# Reshaping a nanobody interface against a UPF0147 protein

The target was GU362_03425, a UPF0147 protein from Nitrososphaerota. The binder, a nanobody, was modelled against a helical patch of its surface.

Target sequence: MSPSNKLENEKKIEQVVQQLTPLLTNKGIPRSLRNMLKETLDQLQDNSVSPAIRAANTVSVLEEVSQDPNIPSHIRVLIWNMMSLLETIRETS

Starting nanobody: EVQLVESGGGLVQPGGSLRLSCAASGRTSGIFAVGWFRQAPGQEREFVALIIFIGDSTDYSDSAKGRFTISRDNAKNTVYLQMNSLKPEDTGVYFCAAYPLGSPVGQYWGQGTQVTVSS

The predicted pose of the binder on its target:
């Protein structure tokens, strides 16, 4: 992955981190789902793992959260946006 | 970049009606949903209504159900909030939010329009 692609991917990850963080204290989201978001936020910030792997793992968790019937609809659309952004992160090899 | 401009707020008596508009301009083709939120002084911004453009699926907060209707006019890039049977507790600044698919910005916000329900 070229240096400019890595920087761009890390910016996208930072943007998702900023969008996820306030959800961890949003009482409209069930606690079990907040815990899942907390875990994926922690792994998304693990700089020892490539951006593409972090993004793929996070998309899997976000998809599961977004399909839960107890997630508020306006939070679900935020999750879909974050998933879409993360899906633009690709490994070059 | 997407710009949102709310309009239609004002002073109204309890039981009255207002229609808010959220006009979008700029690169709007990636917007897949628009929501309305409101904020009373000293309170957190709270969800009011959402429209998802595919299928025009709508959802409302408990306080809005039965009184408010969200809709859109595709030709005008405008989303509306029809507010009926207004109560003093509906007073606040109303913001629209647009949700861009795959954008580094998670959502765009307007500047807000004041709604005051007072006798």
């Amino acid at each position: 992955m070229s240096p400019s692609n890595k920087l761009e991917n890390e910016k996208k990850i930072e943007q998702v981190v900023q969008q996820l963080t306030p959800l961890l204290t949003n009482k409209g989201i069930p606690r079990s789902l907040r815990n899942m978001l907390k875990e994926t936020l922690d792994q998304l910030q693990d700089n020892s793992v490539s951006p593409a792997i972090r993004a793929a793992n996070t998309v899997s968790v976000l998809e599961e959260v977004s399909q839960d019937p107890n997630i508020p609809s306006h939070i679900r659309v935020l999750i879909w946006n974050m998933m879409s952004l993360l899906e633009t992160i690709r490994e070059t090899s | 970049e997407v710009q949102l401009v709310e309009s239609g707020g004002g002073l109204v008596q309890p039981g009255g009606s207002l229609r808010l508009s959220c006009a979008a301009s700029g690169r709007t083709s990636g917007i897949f949903a628009v929501g309305w939120f409101r904020q009373a002084p000293g309170q957190e911004r709270e969800f009011v209504a959402l429209i998802i453009f595919i299928g025009d699926s709508t959802d409302y907060s408990d306080s809005a159900k039965g009184r408010f209707t969200i809709s859109r006019d595709n030709a005008k890039n405008t989303v509306y909030l029809q507010m009926n049977s207004l109560k003093p507790e509906d007073t606040g600044v109303y913001f629209c939010a647009a949700y861009p698919l795959g954008s580094p910005v998670g959502q765009y916000w307007g500047q807000g329009t004041q709604v005051t329900v007072s006798s």

Numbering runs sequentially along each chain, without an antibody scheme. All structures were predicted by computer, and all outcomes were scored from the modelled interfaces rather than measured.

The site had a largely hydrophobic part, where the target's S73, H74, V77, L78 and W80 met the nanobody's framework and its three binding loops (CDRs). In a more polar part, the target's Q15, N81 and S84 met CDR3. Each trial altered the working design, meaning the best so far, and was compared with it.

## The hydrophobic patch and the CDR3 backbone

Trial 1 made I52M in CDR2, and the predicted effect was negative. I52 had rested against the target's V77 and W80, whereas the variant could not be placed reliably. Methionine is also hydrophobic, so the stiffer, branched shape of isoleucine may have mattered.

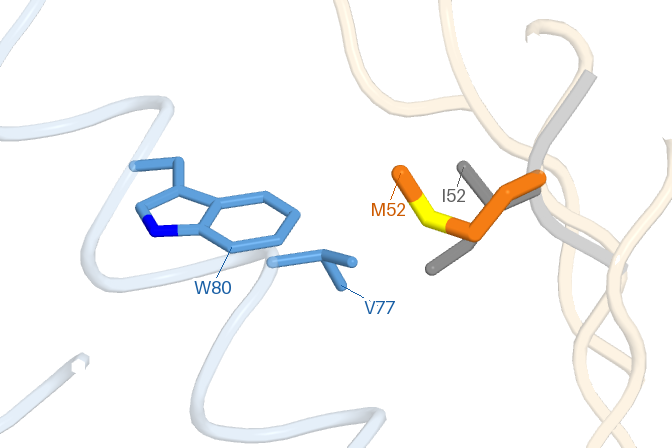
I52M beside the target's V77 and W80, with the old side chain gray, the new one orange and target residues blue. Dashes in these pictures mark polar contacts in a single prediction; the text goes by what most predictions agree on, which may be fewer bonds.

Trial 2 introduced G102P in CDR3, and the modelled interface deteriorated. The backbone of G102 had hydrogen-bonded to the target's N81 and S84; with proline, the pose was uncertain. Proline lacks an amide hydrogen and restricts the backbone, and either property could have disturbed that bonding.

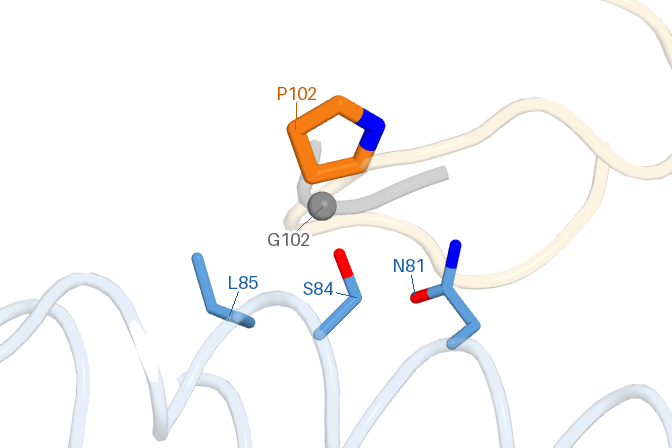
G102P with the target's N81, S84 and L85.

In trial 3, L101K together with G102P was computed to be strongly unfavorable. L101 had lain against the target's S84, beside the backbone bonds of G102, and no dependable pose emerged for the variant. The loss exceeded that of proline alone, suggesting that lysine added a cost in this setting.

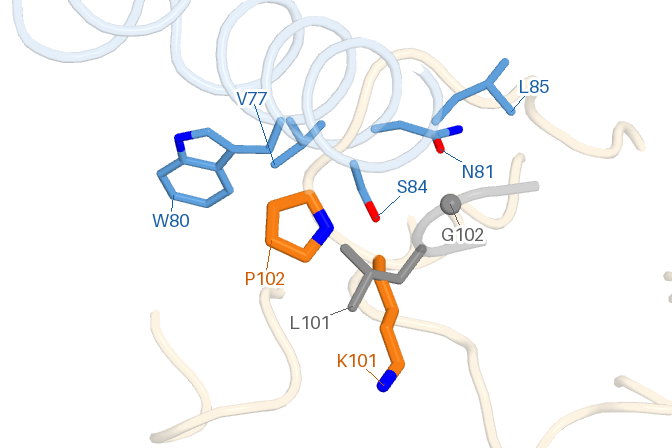
L101K and G102P, overlaid on the earlier pose, near the target's W80, N81 and S84.

Trial 4 combined G55D in CDR2 with L101F, and the score was essentially unchanged. Neither residue at position 55 made lasting contact, while phenylalanine leaned on the target's S84 as leucine had. The ring found no new partner, and neither substitution was kept.

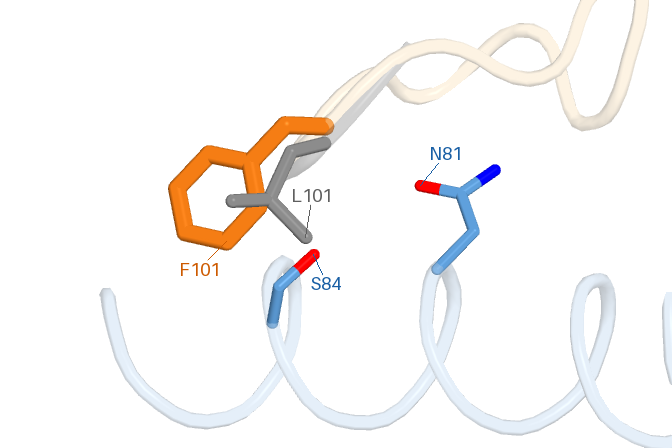
L101F beside the target's N81 and S84.

## Across the three loops

Trial 5 paired L50Y in CDR2 with P100Q in CDR3, and the result was far inferior by the score. L50 had touched the target's S73 and V77, and the backbone of P100 had bonded to its N81. The variant's placement was unclear. Tyrosine may have crowded the helix, or losing proline may have loosened the loop.

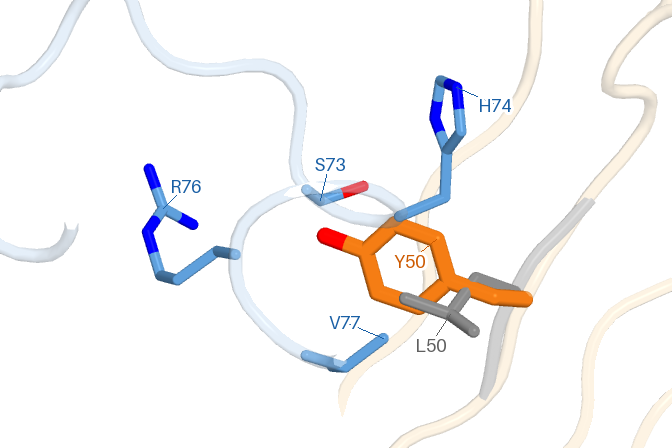
L50Y, overlaid on the earlier pose, with the target's S73, H74, R76 and V77.

With L101Y and G106H in trial 6, the modelled interface deteriorated sharply. L101 had contacted the target's S84, while G106, further along CDR3, had grazed its Q19, L78 and N81. The new contacts could not be established. Since phenylalanine had been tolerated at 101, crowding at 106 seemed plausible, though tyrosine's hydroxyl could not be ruled out.

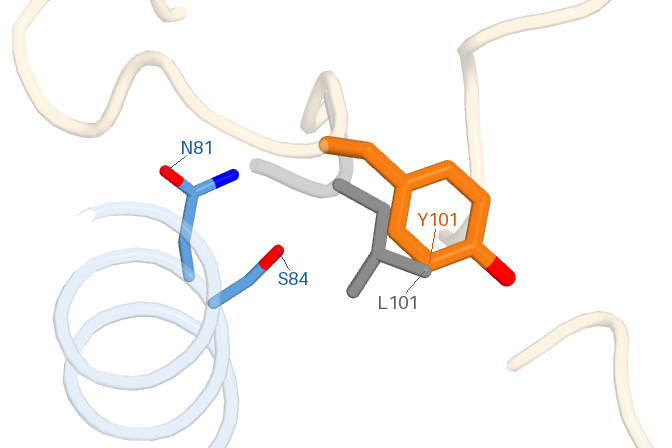
L101Y beside the target's N81 and S84.

Trial 7 made G102S and P104R, with a strongly negative predicted effect. G102 had supplied backbone bonds to the target's N81 and S84, and P104 had sat against its Q15. The variant found no trustworthy pose. Replacing both a flexible glycine and a rigid proline may have changed the shape of CDR3.

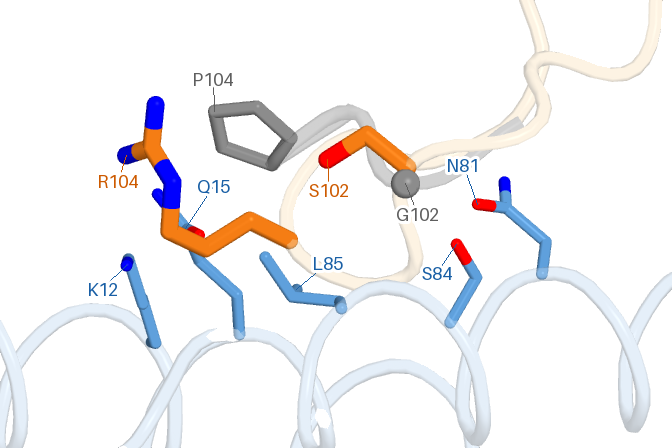
G102S and P104R, overlaid on the earlier pose, near the target's Q15, N81 and S84.

Trial 8 joined F32R in CDR1 to I52R and was computed to be highly unfavorable. Both original side chains had covered the target's V77 and W80, and neither arginine could be located with confidence. Burying charges against this hydrophobic surface was probably costly.

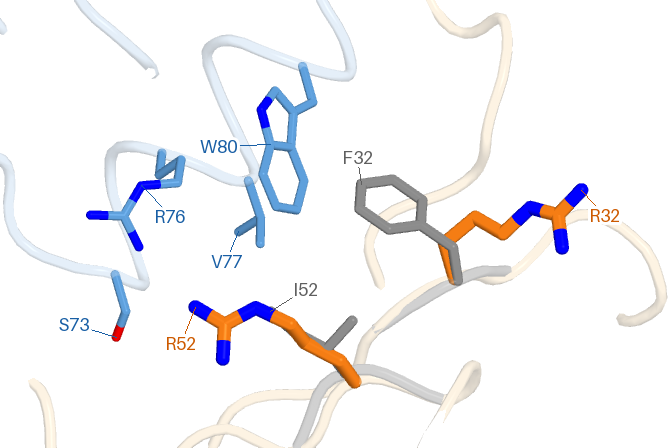
F32R and I52R, overlaid on the earlier pose, near the target's R76, V77 and W80.

In trial 9, I52M with G102L was far inferior by the score. The old residues had engaged the target's V77 and W80 and its N81 and S84, respectively, but the new arrangement was unresolved. Methionine alone had cost less, so leucine apparently added to the loss.

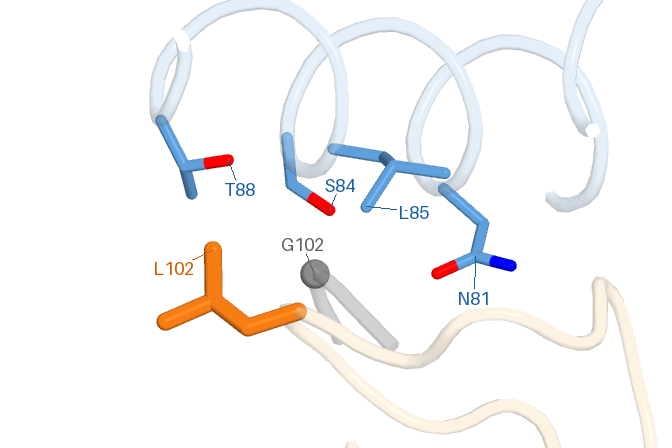
G102L with the target's N81, S84, L85 and T88.

Trial 10 introduced G106Q and Q107L, and the modelled interface deteriorated greatly. Both CDR3 residues had only brushed the target, sharing its L78 as a neighbor, and the variant had no reliable pose. A lightly touching glycine may still matter, because it fits spaces and backbone angles that other residues cannot.

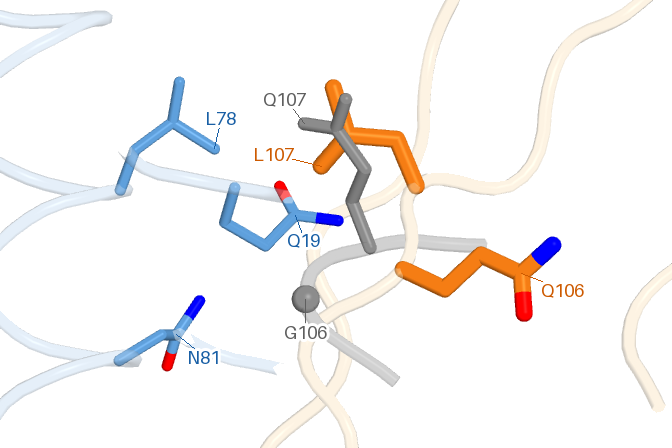
G106Q and Q107L near the target's Q19, L78 and N81.

## The middle of CDR3 and the CDR1 edge

Trial 11 made G102R, and the predicted effect was positive. Arginine kept the backbone bond to the target's S84, lost the one to N81 in this model, and settled against S84 and T88. Its long side chain probably helped by reaching further along the helix, with a charged tip that could remain in water. Glycine was therefore not essential here, and G102R entered the working design.

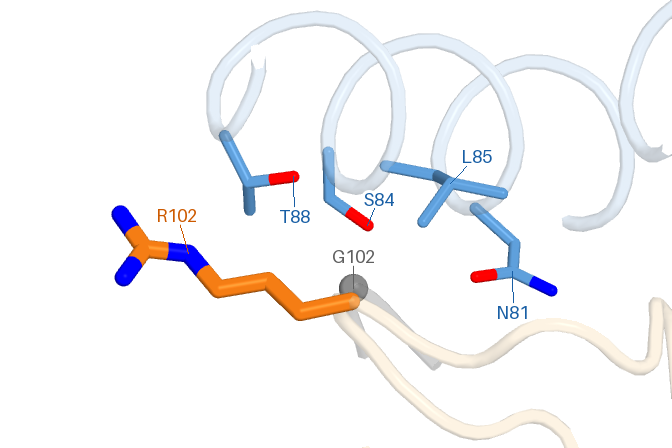
G102R with the target's N81, S84, L85 and T88.

Trial 12 added F32V and L101Q, and the modelled interface improved. F32 had lain against the target's V77 and W80, whereas valine only skimmed V77. The binder's A33 now met V77, and its L50 lost that contact. Position 101 touched the target's N81 and S84 lightly both before and after. The smaller valine may have let CDR1 settle differently, but neither substitution was tested alone. Both were carried forward.

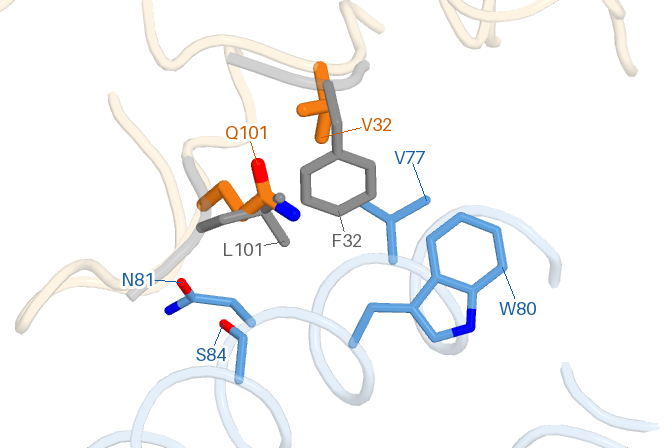
F32V and L101Q with the target's V77, W80, N81 and S84.

In trial 13, Q101S with S103D was computed to be favorable. Position 101 stayed marginal, and D103 retained serine's backbone bonds to the target's Q19 and N81, while the binder's V105 lost a backbone bond to N81. These contacts did not explain the gain. Both substitutions joined the working design.

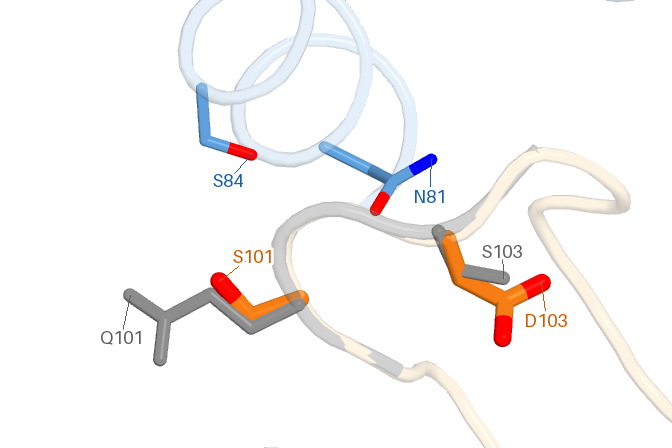
Q101S and S103D near the target's N81 and S84.

## The flanks of CDR3

Trial 14 made S101N alone, and the result was far inferior by the score. Serine had only grazed the target's N81 and S84, yet the variant could not be positioned reliably. Size was an unlikely cause, since larger residues had fitted here in earlier designs, and the contacts left the loss unexplained.

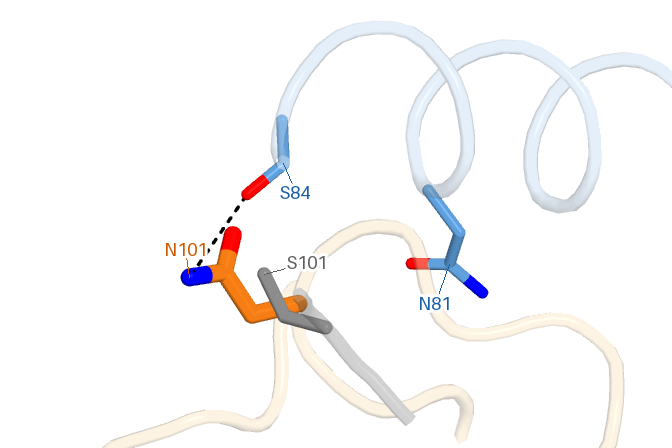
S101N beside the target's N81 and S84.

Trial 15 combined Y99F with G106H, and the predicted effect was strongly negative. Y99 had pressed against the target's V77 and L78, with G106 lightly touching nearby; the variant's pose was doubtful. Losing the tyrosine hydroxyl may have mattered, although the result also fitted the earlier signs of limited room at 106.

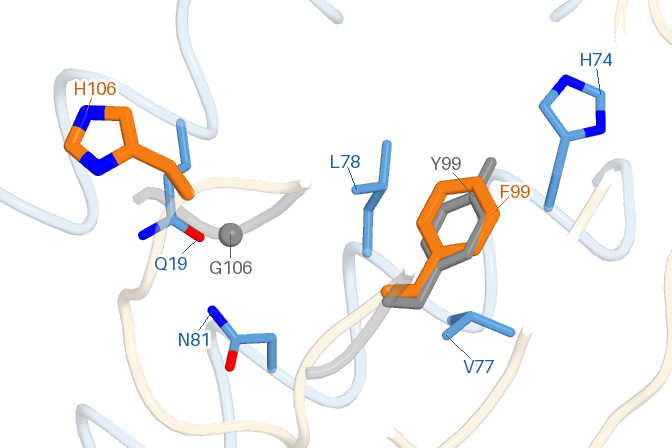
Y99F and G106H, overlaid on the earlier pose, near the target's Q19, V77, L78 and N81.

With Y99V and S101L in trial 16, the modelled interface deteriorated severely. No credible pose emerged. Valine may have been too short to cover the target's V77 and L78 as tyrosine had. Leucine had occupied the lightly contacting position 101 before, but might have suited the altered loop less well.

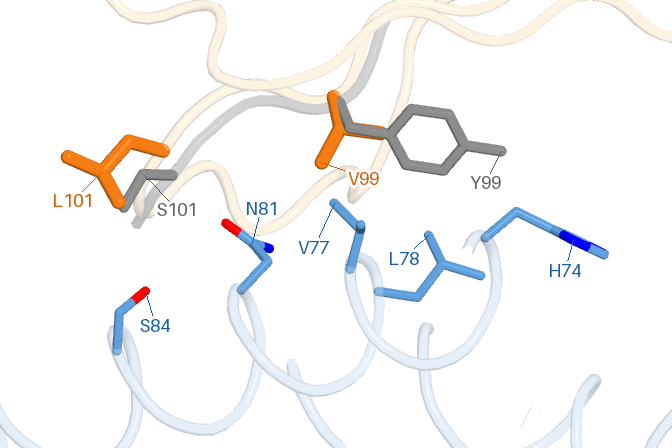
Y99V and S101L, overlaid on the earlier pose, near the target's V77, L78, N81 and S84.

## The whole interface

The best design came from trial 13. It carried F32V, L101S, G102R and S103D, was far superior to the start by the score, and had a confidently predicted interface.

Final nanobody: EVQLVESGGGLVQPGGSLRLSCAASGRTSGIVAVGWFRQAPGQEREFVALIIFIGDSTDYSDSAKGRFTISRDNAKNTVYLQMNSLKPEDTGVYFCAAYPSRDPVGQYWGQGTQVTVSS

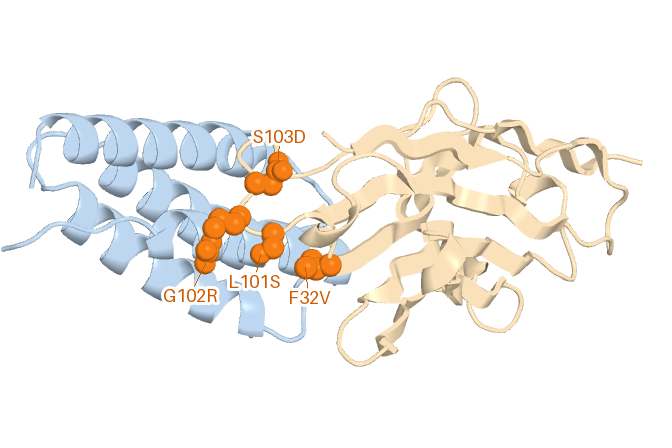
The final complex, with the target pale blue, the binder pale orange and side chains that differ from the start as orange spheres.

On the hydrophobic part of the site, the predictions favored a binder with nonpolar and aromatic side chains: A33, I52 and Y99 around the target's V77, with I52 also reaching W80 and Y99 reaching L78. The binder's L50 and D59 met the target's S73, its Q107 met L78, and its framework F37 and F47 met H74, though D59 and the framework pair were never varied.

On the polar part, the predictions favored a CDR3 backbone able to hydrogen-bond to the target's Q19, N81 and S84. In the final model this came from R102, whose bond to N81 had returned and which also reached T88, from D103, and from P104, which rested on Q15. Valine at 32, serine at 101 and aspartate at 103 were supported only in paired substitutions.

The predictions argued against methionine at 52, proline at 102 and asparagine at 101. With less certainty, because the changes came in pairs, they also disfavored arginines over the hydrophobic patch, bulk at 50 or 106, and replacing Y99 or the CDR3 prolines.